A leucine on a loop of the target, a PAAR motif family protein, lay at the heart of the site, where heavy- and light-chain loops of an antibody Fv gathered around it.

Target sequence: MSRAFIVEGDAHSHGGHVLAGSEHAGIDGQAFACEGHPAICLLHGRTHIEGASSHLNIHGRKTALDGDKLACGATLIAGRQGRAKHQ

Starting Fv: VH: QVQLVQSGAEVKKPGSSVKVSCKASGYISEDLQINWVRQAPGQGLEYLGIILIEYDLKNYNEKFKGRVTITADKSTSTAYMELSSLRSEDTAVYYCARMDFPPKPGRKSSDVWGQGTMVTVSS VL: DVVMTQSPLSLPVTLGQPASISCRSSQSALDSNGNNQLYWFQQRPGQSPRRLIYQASYRDSGVPDRFSGSGSGTDFTLKISRVEAEDVGVYYCMQRRDPNMTFGQGTKLEIK

Structure prediction before any mutation:
Amino acid sequence: MSRAFIVEGDAHSHGGHVLAGSEHAGIDGQAFACEGHPAICLLHGRTHIEGASSHLNIHGRKTALDGDKLACGATLIAGRQGRAKHQ
Amino acid sequence: QVQLVQSGAEVKKPGSSVKVSCKASGYISEDLQINWVRQAPGQGLEYLGIILIEYDLKNYNEKFKGRVTITADKSTSTAYMELSSLRSEDTAVYYCARMDFPPKPGRKSSDVWGQGTMVTVSS
Amino acid sequence: DVVMTQSPLSLPVTLGQPASISCRSSQSALDSNGNNQLYWFQQRPGQSPRRLIYQASYRDSGVPDRFSGSGSGTDFTLKISRVEAEDVGVYYCMQRRDPNMTFGQGTKLEIK
């Protein structure tokens, strides 16, 4: 089952979005979001991607996929791009 | 250790608007979120919406059909709730509150509430 | 829409006796991490509300241990093991379904 990669600006289940992604890689001008990248949460304030699950690394950080989590427990939602997917 | 102080009571006519302020003082973090809840006389609590002040990130209870606007002034750590097109059933005490939602259970947690603002809508 | 139903709505209790308040939700309070997003609040006469319990069973800081919460999914209970005079007030359950919050209608606890 393929899962879309998360990019900067993608939303999450608590309300809020990924604040910044990789400086090195993206798709259609949208930076890939990776382990440790910051997000903002209505409930928890500033948080970050924790437990990014893909096998694609960008400068030592795993990229995050649809359904991956933030440290605050929110679930990432891929919505800004659908072309790049992880098998 | 944050404290929340609200603006004073208001008496309004139907069809007008009210704007209630909620000033945060004491320890103020960039994570400060303010929830708005109201309570009609003799009735229960009703959620209106939330704002994360530092980022101006907000969400509203859809039941108010766009009559509620929540804003903030981060330089003064003050949240505002404006309710427009007032009706008599909008008569209520309006509360602001900061509520901890720990990511993991078992952590130290608390909430802080403002003193409430009575808004009376009468002709 | 989530509907939160409390029972009873009025609860007269003899001082020193236990009290039990039920809360039922029309939709499960379990989130994707397996945590129940169900909360209990107390409002003493003339005061602002105060949260007692977060995530179904965890007491907020400074809440006496005579208050306990239990339940999962759609059915939840708040218990007071020995009611004291300062426990008079209205008790609300609330379900968080991010980012929205829905309160129950309240249970008024009185000393008889």
């Amino acid at each position: 089952m393929s899962r879309a990669f998360i990019v900067e600006g993608d939303a999450h289940s608590h309300g809020g979005h990924v604040l910044a992604g990789s400086e090195h890689a993206g798709i259609d001008g949208q930076a890939f979001a990776c382990e440790g990248h910051p997000a903002i949460c209505l409930l928890h304030g500033r948080t970050h991607i924790e437990g990014a699950s893909s096998h694609l690394n960008i400068h030592g950080r795993k990229t995050a996929l649809d359904g991956d989590k933030l440290a605050c427990g929110a679930t990432l939602i891929a919505g800004r791009q659908g072309r790049a997917k992880h098998q | 250790q944050v404290q929340l102080v609200q603006s004073g009571a208001e008496v309004k006519k139907p069809g007008s608007s009210v704007k209630v302020s909620c000033k945060a003082s004491g320890y103020i973090s960039e994570d400060l979120q303010i929830n708005w809840v109201r309570q009609a006389p003799g009735q229960g609590l009703e959620y209106l919406g939330i704002i994360l002040i530092e980022y101006d990130l907000k969400n509203y209870n859809e039941k108010f059909k766009g009559r509620v606007t929540i804003t903030a002034d981060k330089s003064t750590s003050t949240a505002y709730m404006e309710l427009s097109s007032l009706r008599s059933e909008d008569t209520a005490v309006y509360y602001c509150a900061r509520m901890d939602f720990p990511p993991k259970p078992g952590r130290k947690s608390s909430d802080v509430w403002g003193q409430g603002t009575m808004v009376t809508v009468s002709s | 829409d989530v509907v939160m139903t409390q029972s009873p709505l009025s609860l007269p209790v003899t001082l020193g006796q236990p009290a039990s308040i039920s809360c039922r939700s029309s939709q499960s309070a379990l989130d994707s991490n397996g945590n129940n997003q169900l909360y209990w609040f107390q409002q003493r006469p003339g005061q602002s509300p105060r949260r007692l319990i977060y995530q179904a069973s965890y007491r907020d800081s400074g809440v006496p241990d005579r208050f306990s919460g239990s339940g999962s999914g759609t059915d939840f209970t708040l218990k007071i093991s020995r009611v004291e005079a300062e426990d008079v007030g209205v008790y609300y359950c609330m379900q968080r379904r991010d980012p929205n919050m829905t309160f129950g209608q309240g249970t008024k606890l009185e000393i008889k």

All structures and binding outcomes were predictions from modeled interfaces, not measurements. The prefixes H: and L: mark the antibody's heavy and light chains, and unprefixed residues belong to the target. Numbering is sequential along each chain.

At the start, that leucine, Leu42, touched H:Ile50, H:Leu52, H:Leu57 and L:Pro99. Each round modified the best design so far, called the reference, and was compared with it.

## Round 1

Given H:Q33S + H:P103V + L:P99A, predicted binding rose sharply. H:Ser33 hydrogen-bonded to the Leu42 backbone, whereas the longer glutamine had only grazed that residue. H:Val103 kept proline's contact with Cys72 and added His44. L:Ala99 largely withdrew from Leu42, while neighboring L:Asp98 settled against Ser13. The new bond and packing plausibly helped, though their shares could not be separated. This variant became the reference.

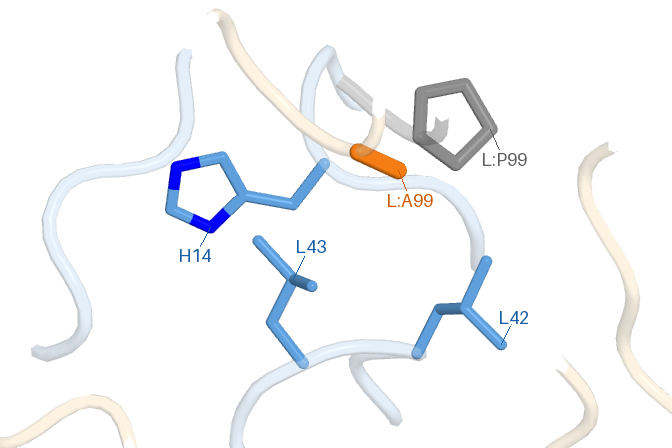
L:P99A beside His14, Leu42 and Leu43, with the old side chain gray, the new one orange and target residues blue. Here and below, any dashes link polar atoms that lie close in one sampled model; the description keeps to bonds found in a majority of the models.

## Round 2

The binder with H:I50M + H:K58D + H:V103Y + L:S32Q was predicted to fall far short of the reference. H:Tyr103 reached further, to Thr47 and Ala71, but H:Ser33 and H:Phe101 lost their hydrogen bonds to Leu42 and His44, and H:Phe101 left Leu43. L:Gln32 exchanged serine's bond to Lys69 for one to the Gly73 backbone. The added contacts apparently failed to repay the disruption.

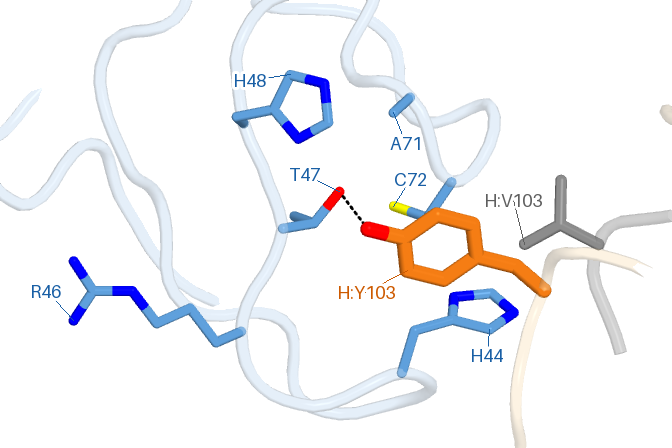
H:V103Y with His44, Thr47, Ala71 and Cys72.

## Round 3

The computed effect of H:K58I + H:V103F + L:S32E on binding was roughly neutral. H:Phe103 reached as tyrosine had, and the same H:Ser33 and H:Phe101 contacts disappeared. However, L:Glu32 now hydrogen-bonded to His14, while L:Asn33 and L:Arg96 found the backbones of Ala71 and Leu43. These bonds may have offset the losses. The reference stayed unchanged.

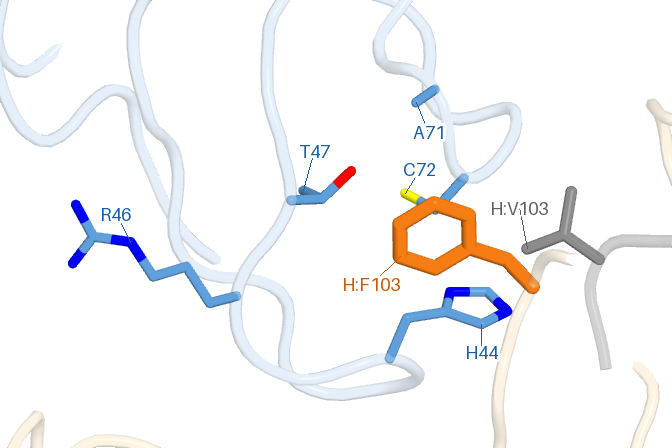
H:V103F with His44, Thr47, Ala71 and Cys72.

## Round 4

H:L52Q + H:F101L + L:S32T + L:M101V greatly impaired modeled binding. Polar H:Gln52 barely reached Ile40 and Leu42, hydrophobic side chains that leucine had covered. H:Leu101 still lay against Leu43 but lacked the backbone bond to His44, and L:Thr32 no longer bonded to Lys69. Losses at three separate places probably added up.

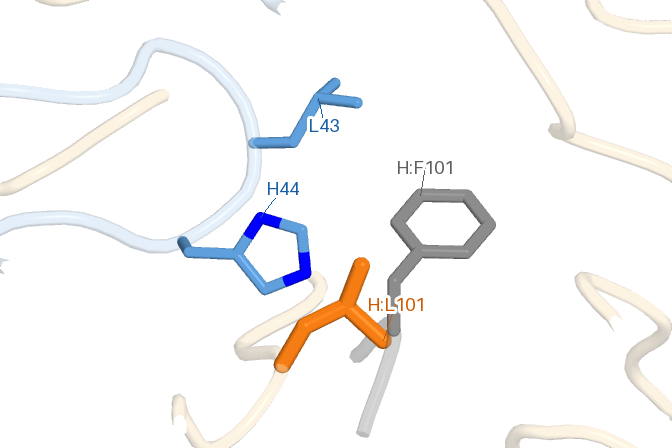
H:F101L beside Leu43 and His44.

## Round 5

Variant H:I51F + H:Y55F + L:D98N + L:M101G showed a large loss in predicted affinity. In the reference, H:Tyr55 had rested on Ile40 and L:Asp98 on Ser13, while the other two positions hardly met the target. The variant could not be placed reliably, so contacts could not explain the loss.

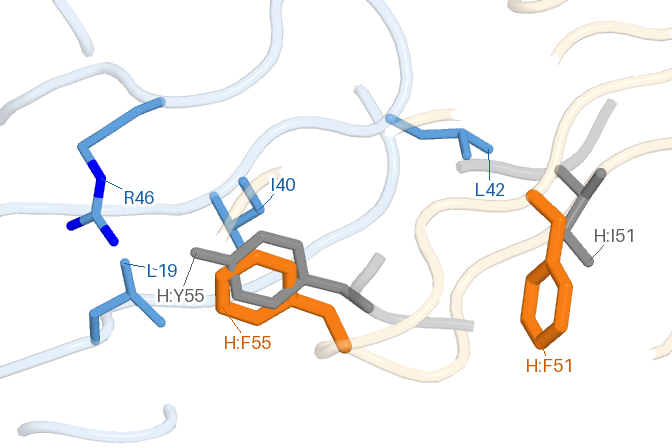
H:Y55F + H:I51F with Leu19, Ile40, Leu42 and Arg46.

## Round 6

Calculations indicated that H:Y55S + L:S32W + L:N33E strongly disfavored complex formation. The substitutions removed the aromatic ring on Ile40 and replaced both small hydrogen-bonding partners of Lys69. Either change could have mattered, but no trustworthy arrangement of the complex emerged.

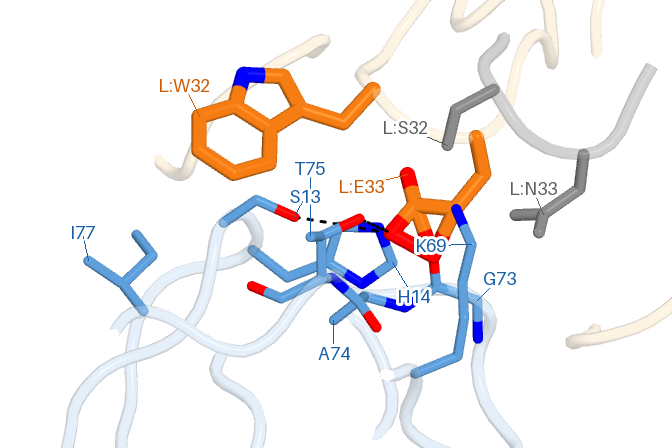
L:N33E + L:S32W with His14, Lys69, Gly73 and Thr75.

## Round 7

With H:S33N + H:D100G + H:S109A + L:A99P, predicted binding dropped. H:Asn33 preserved the bond to Leu42, and the other three new residues made no lasting target contact. Yet the unchanged H:Asp31 lost both its packing on Gly45 and its bond to the Arg46 backbone, suggesting an indirect effect through loop shape.

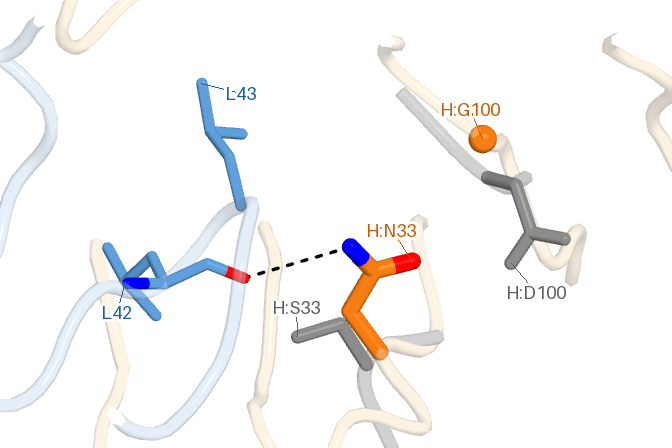
H:S33N + H:D100G with Leu42 and Leu43.

## Round 8

The binder with H:I50F + H:I51L + H:Y55E + L:N33Q was expected to bind far more weakly than the reference. Its placement was too uncertain to read new contacts. Extra bulk beside Leu42, a charge beside hydrophobic Ile40 and a longer partner for Lys69 were all possible causes.

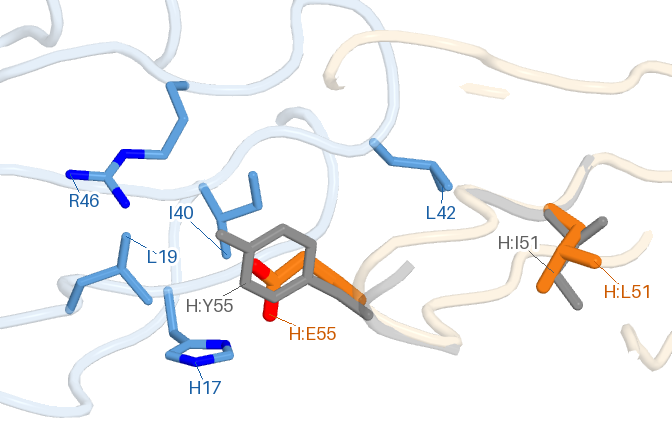
H:Y55E + H:I51L, laid onto the earlier design's pose, with Leu19, Ile40 and Leu42.

## Round 9

The effect of H:E30K + H:D56G + H:M99L + L:D98G on predicted binding was positive. None of the three heavy-chain positions touched the target steadily, before or after, and L:Gly98 only brushed Ser13, where aspartate had packed. Elsewhere, H:Leu52 traded Leu42 for Gly45, and L:Ser32 added a bond to Thr75. Removing three acidic side chains or freeing the loops with glycine may have helped, but the contacts left the cause open. All four substitutions entered the new reference.

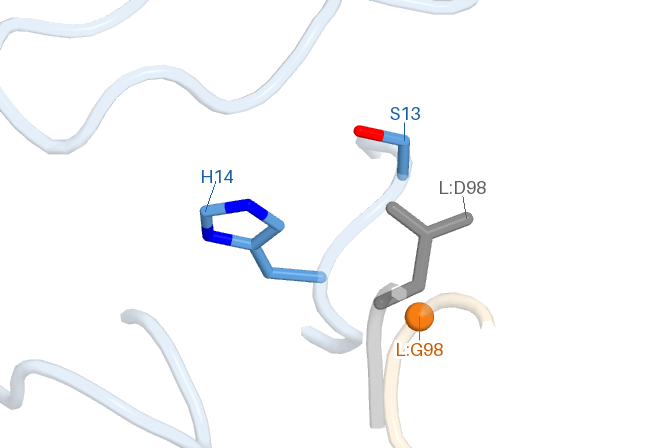
L:D98G beside Ser13 and His14.

## Round 10

H:L57T + H:K58M + H:V103Y severely weakened modeled binding. H:Leu57 had spanned Gly16, Ile40 and Leu42, whereas the shorter, more polar threonine held only Leu42. H:Tyr103 this time merely matched valine's partners, and H:Met58 remained peripheral. Lost hydrophobic coverage was therefore the most visible candidate explanation.

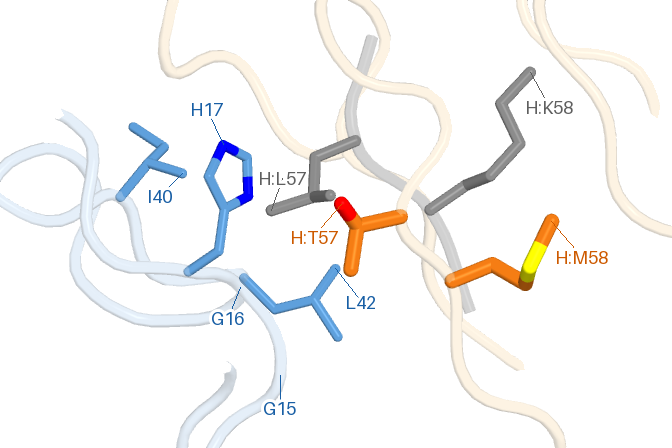
H:L57T + H:K58M with Gly16, Ile40 and Leu42.

## Round 11

Variant H:D31L + H:F101Y + L:S32R + L:N33D suffered a large loss in computed affinity. H:Leu31 added packing, but its hydrocarbon side chain could not bond to the Arg46 backbone. H:Tyr101 preserved phenylalanine's contacts. L:Asp33 formed a salt bridge with Lys69 but lost Gly73, and L:Arg32 let go of Lys69. One charge pair apparently could not replace the hydrogen-bond network.

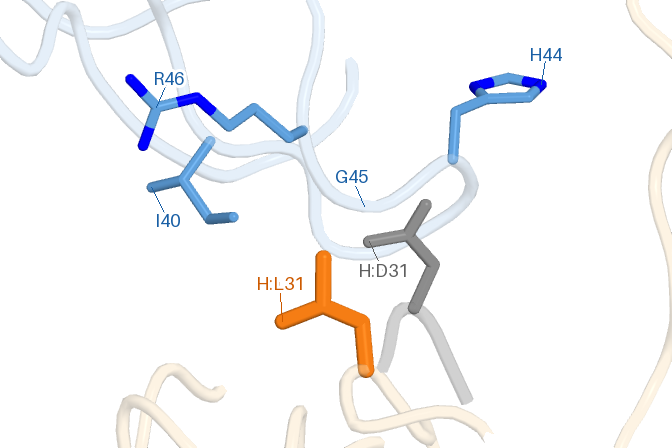
H:D31L with Ile40, His44, Gly45 and Arg46.

## Round 12

Calculations indicated that H:S33W + H:I51L + H:L57N + L:A99S made complex formation much less favorable. No dependable structure resulted. Tryptophan may have crowded the spot where serine had bonded to Leu42, and asparagine probably suited leucine's hydrophobic patch poorly.

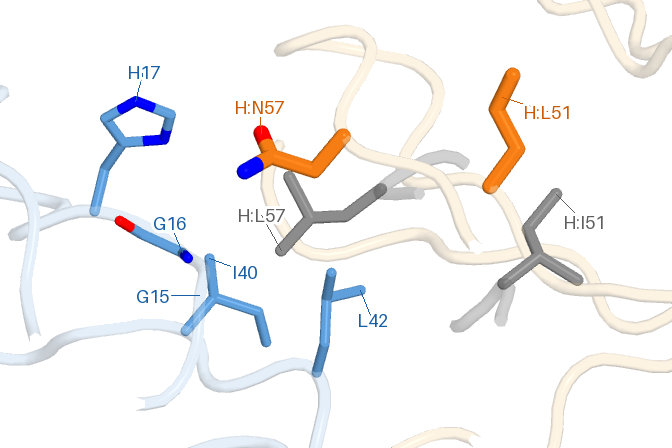
H:L57N + H:I51L with Gly16, Ile40 and Leu42.

## Round 13

Given H:D31Q + H:I50L + H:Y55I + H:N59Q, predicted binding fell. H:Leu50 and H:Ile55 maintained the packing on Leu42 and Ile40, and H:Gln59 gained a fuller contact with Leu42. H:Gln31 stayed on Gly45 but lost the Arg46 backbone bond, echoing rounds 7 and 11 and suggesting that this bond mattered.

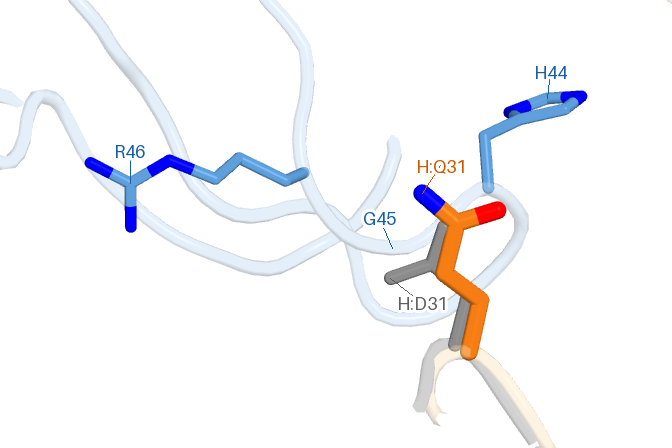
H:D31Q beside His44, Gly45 and Arg46.

## Round 14

The binder with H:I51M + H:V103I + L:R96I + L:A99T was predicted to trail the reference by a wide margin. H:Ile103 added Thr47 and Ala71, but H:Phe101 lost its His44 bond and H:Leu57 slipped off Leu42. L:Ile96 scarcely reached Leu43, which the longer arginine had lain against. Gains at the rim seemingly came at the center's expense.

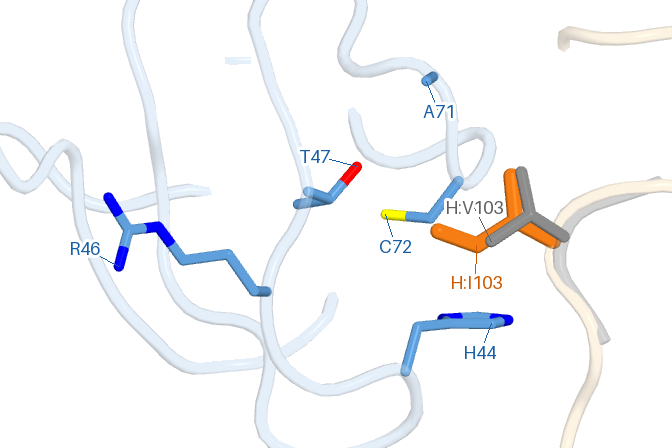
H:V103I, with the old binder laid onto the new pose, beside His44, Thr47, Ala71 and Cys72.

## Round 15

The modeled effect of H:D31A + H:I51T + H:F101R on binding was strongly negative. H:Ala31 kept Gly45 but lacked the Arg46 bond. H:Arg101 lay against Leu43 and His44 without the backbone bond, as leucine had in round 4. L:Ser32 also lost both its bonds, suggesting that the disturbance spread across the interface.

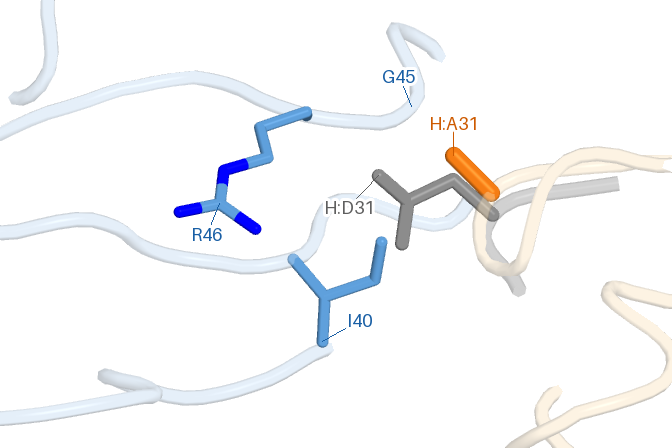
H:D31A, with the old binder laid onto the new pose, beside Ile40, Gly45 and Arg46.

## The design and its target

The best design was the round 9 variant, carrying H:E30K + H:Q33S + H:D56G + H:M99L + H:P103V + L:D98G + L:P99A. It was predicted to bind far better than the starting Fv, with a confidently modeled interface.

Final Fv: VH: QVQLVQSGAEVKKPGSSVKVSCKASGYISKDLSINWVRQAPGQGLEYLGIILIEYGLKNYNEKFKGRVTITADKSTSTAYMELSSLRSEDTAVYYCARLDFPVKPGRKSSDVWGQGTMVTVSS VL: DVVMTQSPLSLPVTLGQPASISCRSSQSALDSNGNNQLYWFQQRPGQSPRRLIYQASYRDSGVPDRFSGSGSGTDFTLKISRVEAEDVGVYYCMQRRGANMTFGQGTKLEIK

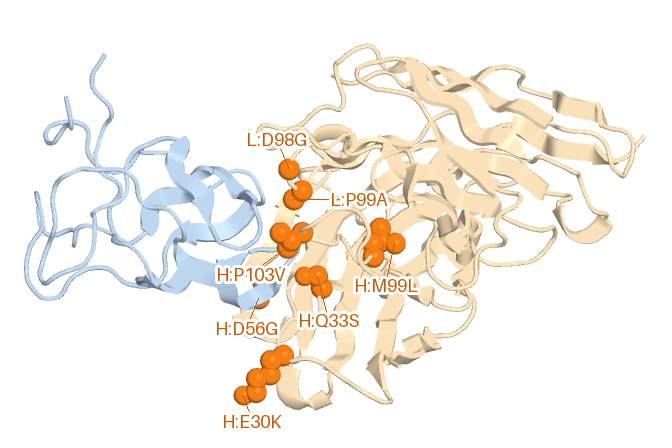
The final complex, with the target pale blue, the binder pale orange and side chains that differ from the start as orange spheres.

Because substitutions always came in groups, preferences at single positions remained inferences. The predictions favored hydrophobic cover for Ile40 and Leu42, supplied by H:Ile50, H:Leu52, H:Tyr55 and H:Leu57. Beside it, they favored aromatic H:Phe101 and long L:Arg96 against Leu43, with compact H:Val103 on His44 and Cys72. No variant that enlarged that valine improved on its reference.

Around this core, they favored short polar side chains: H:Asp31 and H:Ser33 for the Arg46 and Leu42 backbones, and L:Ser32 and L:Asn33 for Lys69, Gly73 and Thr75. They disfavored designs that put polar residues in place of H:Leu52, H:Tyr55 or H:Leu57, and generally those that gave up these hydrogen bonds, or the one from the H:Phe101 backbone to His44, for extra packing at the rim.